The surface this nanobody covered was a mostly helical patch near the N-terminus of a transcriptional regulator from Burkholderia multivorans. It took in the exposed side of the first helix, rich in greasy side chains, and a more polar stretch ending in a pair of lysines. All structures and outcomes here were computed rather than measured, so every verdict on binding is a prediction from a modeled interface.

Target sequence: MDILTYLSIRNTPQADFAKALGVSQGLVCQWIKKRRPVAADRCVSIERVTGGAVGRRDLRPDDWHLIWPELAEPAKEGA

Starting nanobody: EVQLVESGGGLVQPGGSLRLSCTASGMISRYNLMGWYRQAPGNQRELAATITGGGRAYYADSVKGRFTISRDKNTVYLQMNSLKPEDTAVYYCHLHLLSDSDELVNYWGQGTQVTVSS

In silico complex, binder last:
Amino acid sequence: MDILTYLSIRNTPQADFAKALGVSQGLVCQWIKKRRPVAADRCVSIERVTGGAVGRRDLRPDDWHLIWPELAEPAKEGA
Amino acid sequence: EVQLVESGGGLVQPGGSLRLSCTASGMISRYNLMGWYRQAPGNQRELAATITGGGRAYYADSVKGRFTISRDKNTVYLQMNSLKPEDTAVYYCHLHLLSDSDELVNYWGQGTQVTVSS
Repeated sequence: MDILTYLSIRNTPQADFAKALGVSQGLVCQWIKKRRPVAADRCVSIERVTGGAVGRRDLRPDDWHLIWPELAEPAKEGA
Repeated sequence: EVQLVESGGGLVQPGGSLRLSCTASGMISRYNLMGWYRQAPGNQRELAATITGGGRAYYADSVKGRFTISRDKNTVYLQMNSLKPEDTAVYYCHLHLLSDSDELVNYWGQGTQVTVSS
């Protein structure tokens, strides 16, 4: 799911989400508005903080396969 | 100022259908979700279904395959088929949006009663 949907369904305050990631609320808003791409290291942090609900593929839908080609082959993730 | 106008509740026999509608009056940010939460007596309010401005829908497990949420701009519809007695609840229209001051804000309808009884 995207970030806005996650915050809504989980009833998570925007400030708490920002604090958990060590970023400003302003950056979270830019991500929700898709005004800037989420950096690759932040994608991993968001995936961890959300328990996989907001995944790296959700955050980088256009280029995740270029950043994490291992995600395209599920058998490799088992290693 | 945003106001939610709900309609469509009522009494229906098990296996019946109802269609709920809700319109958000006023200007709303395009960064939003609209949907329905429900509350039975003695229970907490729970998500039934919600839909993004882009049309991606999310459902509670208890209603998947029976309820369909759809949206036309600021109006959201919930088609409820194969209704069961356990679907009896007050259904609240919900709008969650990112405001002009970049804060997430909740808006709630007054609720509409849905009763499924023989």

Numbering runs sequentially along each chain, without an antibody scheme. At the start, the binder's L33 (CDR1), L47 (framework), T50 and Y58 (CDR2), and H96 and L104 (CDR3) lay along the target's M1 to I9. The binder's Y31, L98 and D102 gathered around target K33. Each variant was made from the current lead and compared with it, beginning with this design.

T52N with H96F was predicted to be favorable for binding. In CDR2, T52 had only grazed target T5, whereas the asparagine hydrogen-bonded to target D2. In CDR3, the phenylalanine gave up the histidine's hydrogen bond to target S8 but lay against L4, L7 and S8, a mostly nonpolar spot that plausibly suits a greasy ring. Binder D102 lost a backbone hydrogen bond to target Q14. Neither change can take the credit alone, and both went into the new lead.

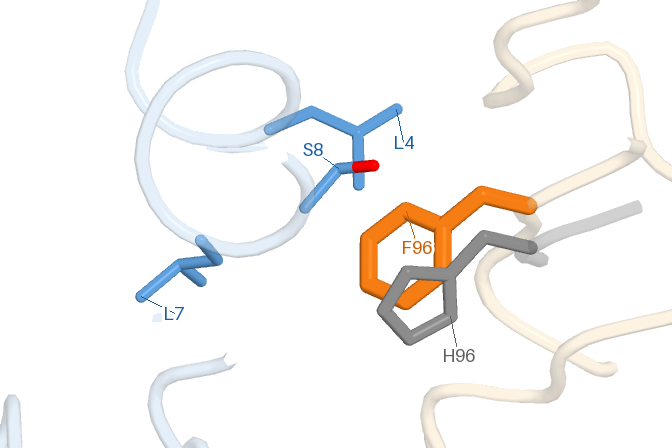
H96F beside target L4, L7 and S8, with the old side chain gray, the new one orange and the target's residues blue. Only one of the repeated predictions is pictured each time, with dashes for its possible hydrogen bonds; the discussion ignores those that don't recur across predictions.

The L98H variant was built next, and it was modeled as the stronger binder. The CDR3 leucine had rested against target I32 and K33. Histidine kept those contacts, reached C29 and hydrogen-bonded to Q14, so a ring with polar nitrogens seemed to fit this mixed surface. Binder D102 also regained its backbone bond to Q14, while binder Y31 touched target K34 and hydrogen-bonded to the backbone of K33. L98H was carried forward.

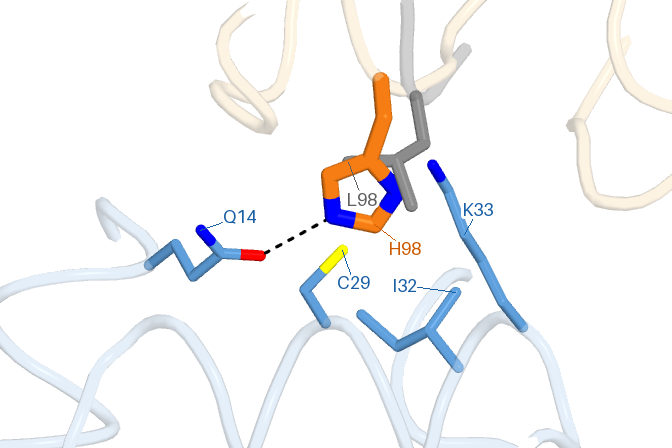
L98H with target Q14, C29, I32 and K33.

There was reason to expect that L104T would make binding much weaker. This CDR3 leucine had nestled against target L4, L7 and Q14, and threonine only brushed them. Binder Y31 also lost touch with target K34. A short, partly polar side chain probably left the hydrophobic surface poorly covered, and the lead kept its leucine.

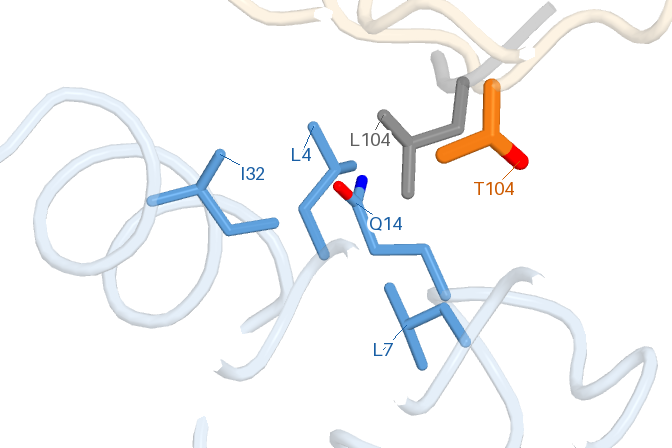
L104T with target L4, L7, Q14 and I32.

R56G with Y58H, both in CDR2, had a roughly neutral predicted influence on binding. Glycine gave up the arginine's salt bridge to the target's D58. Histidine at the binder's own position 58 stayed on target I9 but lost the tyrosine's contact with M1. Those lost contacts may have been worth little, although the two changes could have offset each other. Neither was adopted.

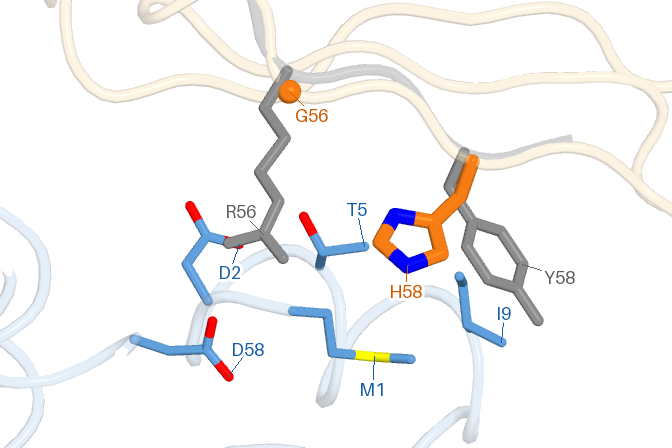
Y58H and R56G with target M1, D2, T5, I9 and D58.

T50M with N52K was predicted to be strongly unfavorable. Methionine settled against target I9, which the CDR2 threonine had only skimmed, while binder Y58 shifted from I9 to T5. Lysine replaced the asparagine's hydrogen bond to target D2 with a salt bridge, but also brought its positive charge near target K34. Repulsion there, or crowding around I9, could explain the drop, and both changes were discarded.

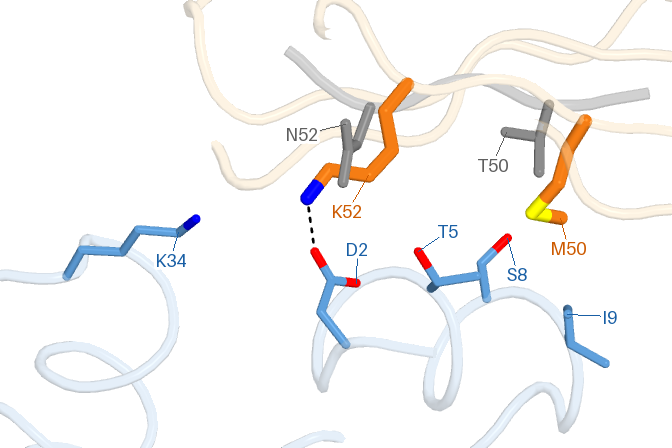
N52K and T50M with target D2, T5, S8, I9 and K34.

The variant carrying Y31E and G53S came out as the stronger binder in the prediction. In CDR1, glutamate lost the tyrosine's hydrogen bond to the backbone of target K33, but lay along I32 as well as K33 and K34. An acid beside lysines makes electrostatic sense, though no salt bridge appeared. Position 53 in CDR2 had no lasting target contact as either glycine or serine. That makes the glutamate the more obvious explanation, but it was not tested alone. Both changes joined the lead.

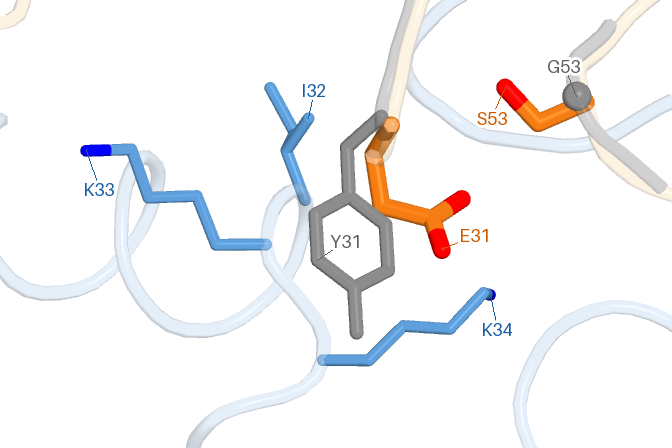
Y31E and G53S with target I32, K33 and K34.

Y58L with H98L was expected to make binding weaker. Leucine at 58 held on to target I9 but not M1. Leucine at 98 still covered target C29, I32 and K33, but could not make the histidine's hydrogen bond to Q14. Binder L104 gained a backbone bond to Q14 while losing target L4, and binder E31 slipped off I32. The result agreed with the earlier preference for histidine at 98, although position 58 may have contributed. The lead stayed as it was.

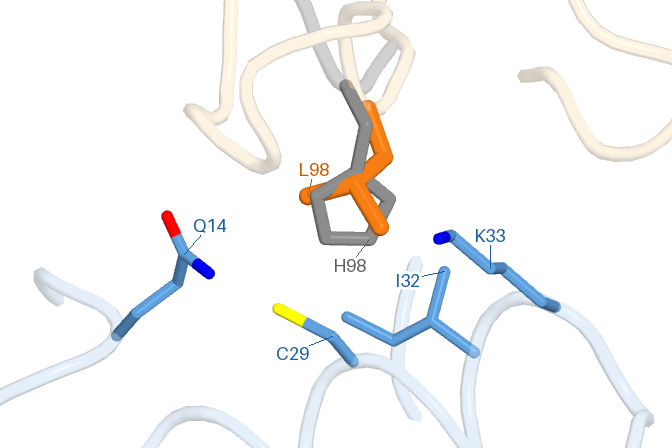
H98L with target Q14, C29, I32 and K33.

D102N, in CDR3, neither favored nor disfavored binding to any clear degree in the model. Asparagine preserved the backbone hydrogen bond to target Q14 and the contact with C29, and swapped the salt bridge to K33 for a hydrogen bond. A polar partner for that lysine apparently served about as well as a charged one. The aspartate was retained.

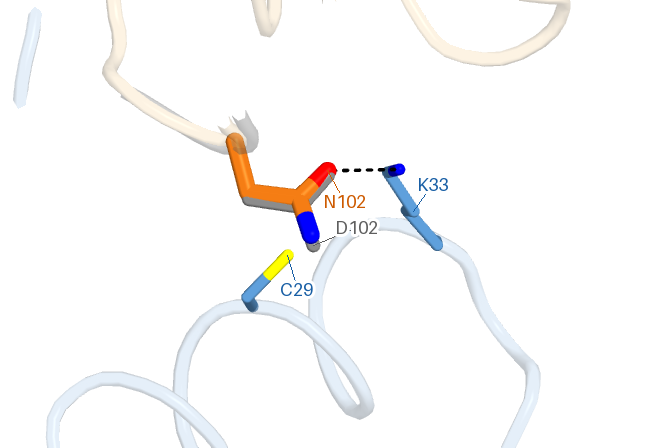
D102N with target C29 and K33.

N32L was computed to be unfavorable for binding. This CDR1 position made only glancing contact with target L4, whether as asparagine or leucine, so the contacts do not explain the loss. The asparagine may have helped shape the loop, and it stayed.

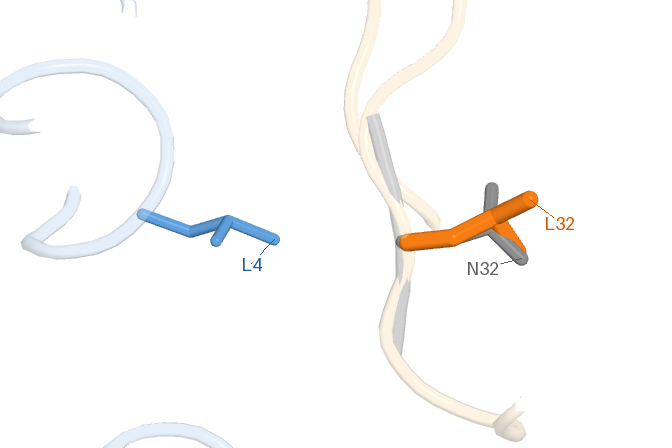
N32L with target L4.

The F96V variant was the weaker predicted binder when set against the current lead. Phenylalanine had spanned target L4, L7 and S8, whereas valine hardly reached L4 and S8 and missed L7. Being hydrophobic was evidently not enough without the size to bridge the gap, so the change was dropped.

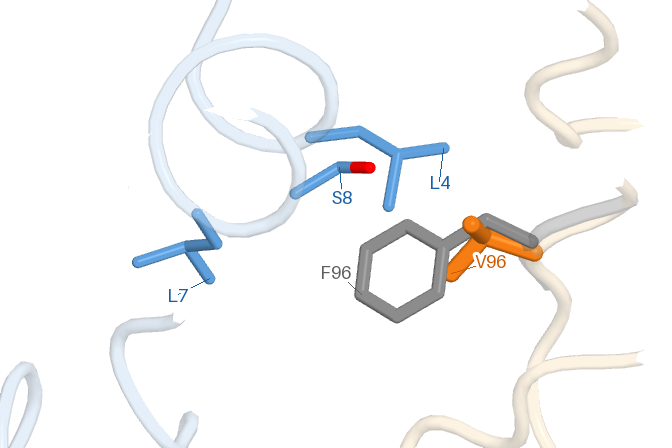
F96V with target L4, L7 and S8.

The model gave reason to expect weaker binding from Y58N with H98L. Asparagine at 58 left target I9 and merely grazed M1 and T5. Leucine at 98 again kept its nonpolar contacts without the hydrogen bond to target Q14, and binder L104 again lost target L4. Seeing a loss with two different residues at 58 pointed toward the shared H98L, without ruling out a cost from removing the tyrosine. Neither change was kept.

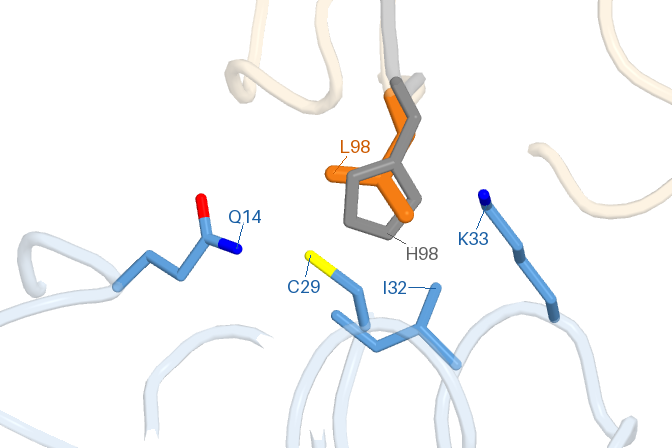
H98L with target Q14, C29, I32 and K33.

L33R, within CDR1, heavily disfavored binding in the prediction. Arginine kept the leucine's contacts with target L4 and T5, and added a salt bridge to D2 and a hydrogen bond to T5, while binder E31 lost target I32. The new bonds looked attractive, but a bulky charged group must shed water to enter a greasy interface, and they probably did not repay that cost. Leucine remained in the lead.

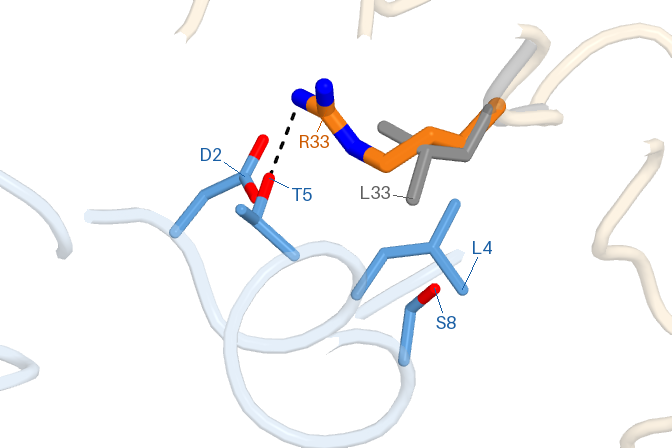
L33R with target D2, L4, T5 and S8.

E31D with L104F was predicted to be very unfavorable. The shorter aspartate only brushed target L4, I32 and K33, where glutamate had lain along I32, K33 and K34. Phenylalanine added target L7 to the leucine's contacts with L4 and Q14, but binder F96 lost L7. Binder D102 also lost its hold on target Q14 and C29, although binder D100 gained a salt bridge to K33. The larger ring may have displaced its CDR3 neighbors, and the shorter acid may have added to the damage. Both were left behind.

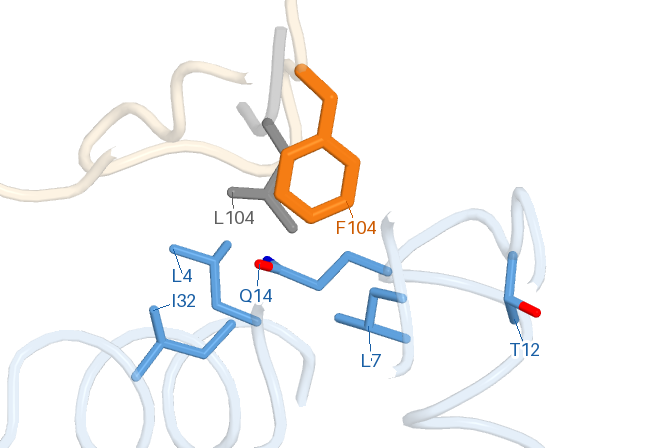
L104F with target L4, L7, T12, Q14 and I32.

The variant combining Y58W and L104F was modeled as a far weaker binder. Tryptophan touched target M1 and I9 just as tyrosine had. Phenylalanine spread over target L4, L7, Q14 and I32, but once more binder F96 lost L7 and binder D102 lost its backbone bond to Q14. Binder E31 lost I32 too. The recurring pattern suggested that a ring at 104 took space its neighbors used better, though L104F was never tried alone. The lead was unchanged.

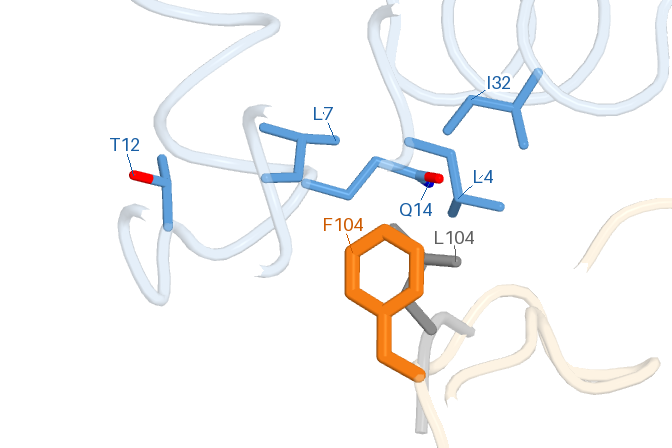
L104F with target L4, L7, T12, Q14 and I32.

F96M could be expected to weaken binding. Methionine kept contact with target L4 and S8 but not L7, and a new hydrogen bond from binder Y37 in the framework to S8 did not make up the difference. As with valine, the loss of L7 suggested that the broad phenyl ring filled this spot better, and F96 stayed.

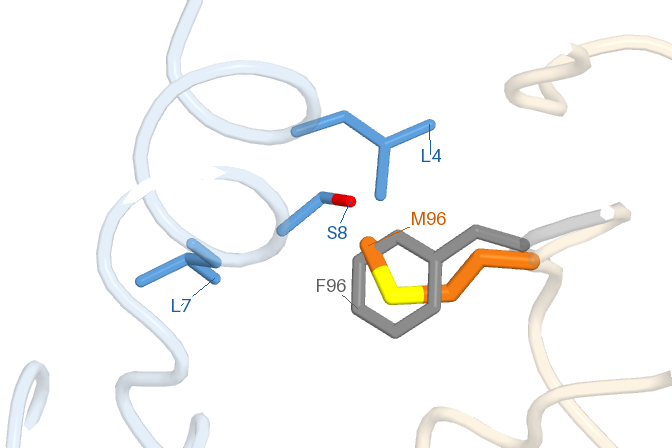
F96M with target L4, L7 and S8.

E31N with L33H, both in CDR1, sharply disfavored predicted binding. The model could not place this variant reliably on the target, so there were no new contacts to interpret. The changes removed the acid beside target K33 and K34 and put a polar ring where leucine had met L4 and T5. Either could have mattered, and neither was taken up.

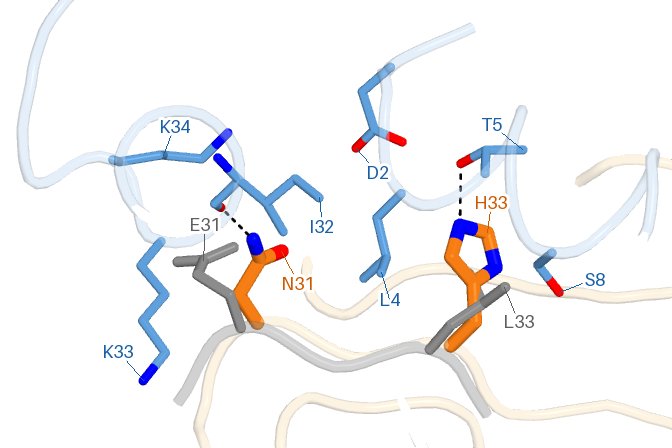
E31N and L33H with target D2, L4, T5, S8, I32, K33 and K34.

D102E was computed to be about neutral for binding. Glutamate reproduced the aspartate's backbone bond to target Q14, its contact with C29 and its salt bridge to K33. The flexible lysine could presumably accommodate the longer acid. With no clear gain, the lead kept D102.

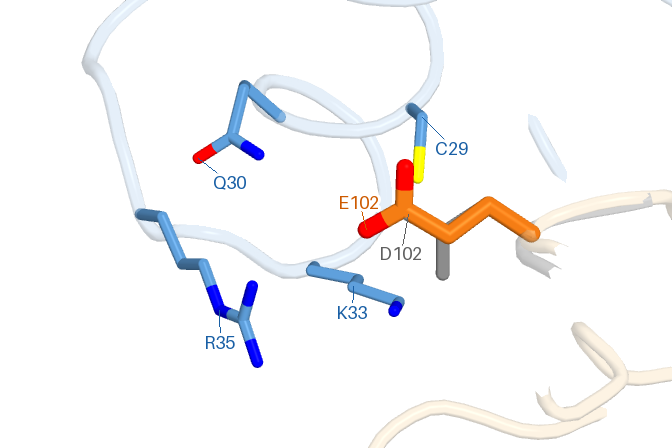
D102E with target C29, Q30, K33 and R35.

The variant with L33E and F96W was predicted to be by far the weaker binder, and its placement on the target was too uncertain to read contacts from. In the lead, both positions had touched target L4. Glutamate would have put a charge against that leucine and near the acidic D2, while tryptophan may have been too large for the space by L7 and S8. These remain guesses, and both changes were dropped.

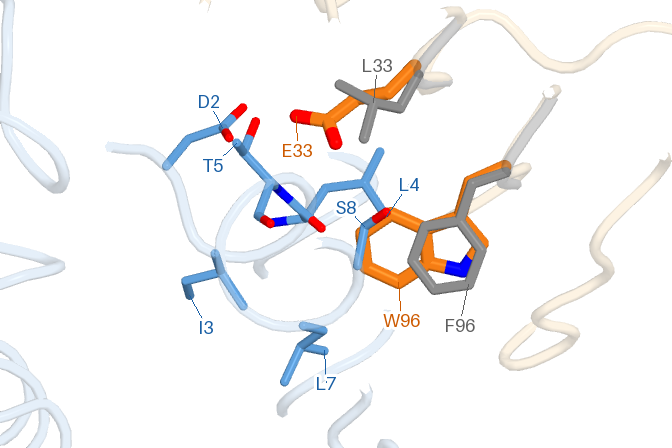
F96W and L33E, laid onto the earlier design's pose, with target D2, I3, L4, T5, L7 and S8.

The best design overall was therefore the lead that carried Y31E, T52N, G53S, H96F and L98H. It was predicted to bind far better than the starting nanobody, with a confidently modeled interface.

Final nanobody: EVQLVESGGGLVQPGGSLRLSCTASGMISRENLMGWYRQAPGNQRELAATINSGGRAYYADSVKGRFTISRDKNTVYLQMNSLKPEDTAVYYCHLFLHSDSDELVNYWGQGTQVTVSS

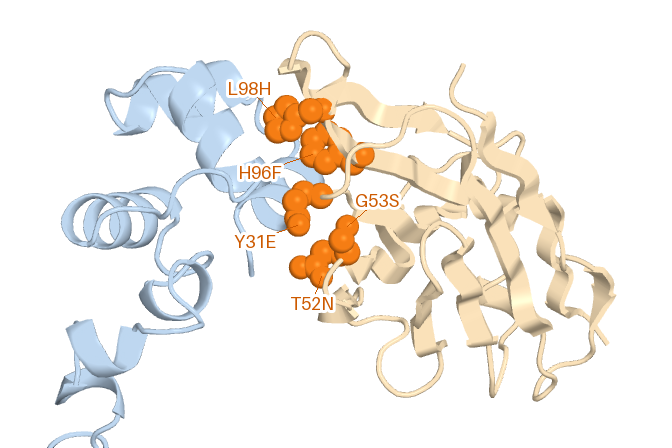
The whole final complex, with the target pale blue, the binder pale orange and the side chains that differ from the start as orange spheres.

On this target, the predictions favored closely fitted hydrophobic side chains over L4, T5, L7 and S8, supplied by the binder's L33, F96 and L104. Position 96 did best with a phenyl ring, and positions 33 and 104 with leucine. Binder L47 and Y58 covered target I9, though position 58 seemed to tolerate histidine.

Around that core, the predictions favored polar partners, most clearly histidine at 98 for target Q14. Asparagine at 52 for target D2 and glutamate at 31 beside K33 and K34 also belonged to improved variants, though each arrived with another change. At 102, aspartate, glutamate and asparagine served target K33 about equally well.

The things to avoid, going by the models, were charged or polar residues at 33, smaller side chains at 96, threonine and probably an aromatic ring at 104, leucine at 32, and the pairing of methionine at 50 with lysine at 52. An extra salt bridge did not rescue predicted binding when it came with a likely poorer fit in the hydrophobic core.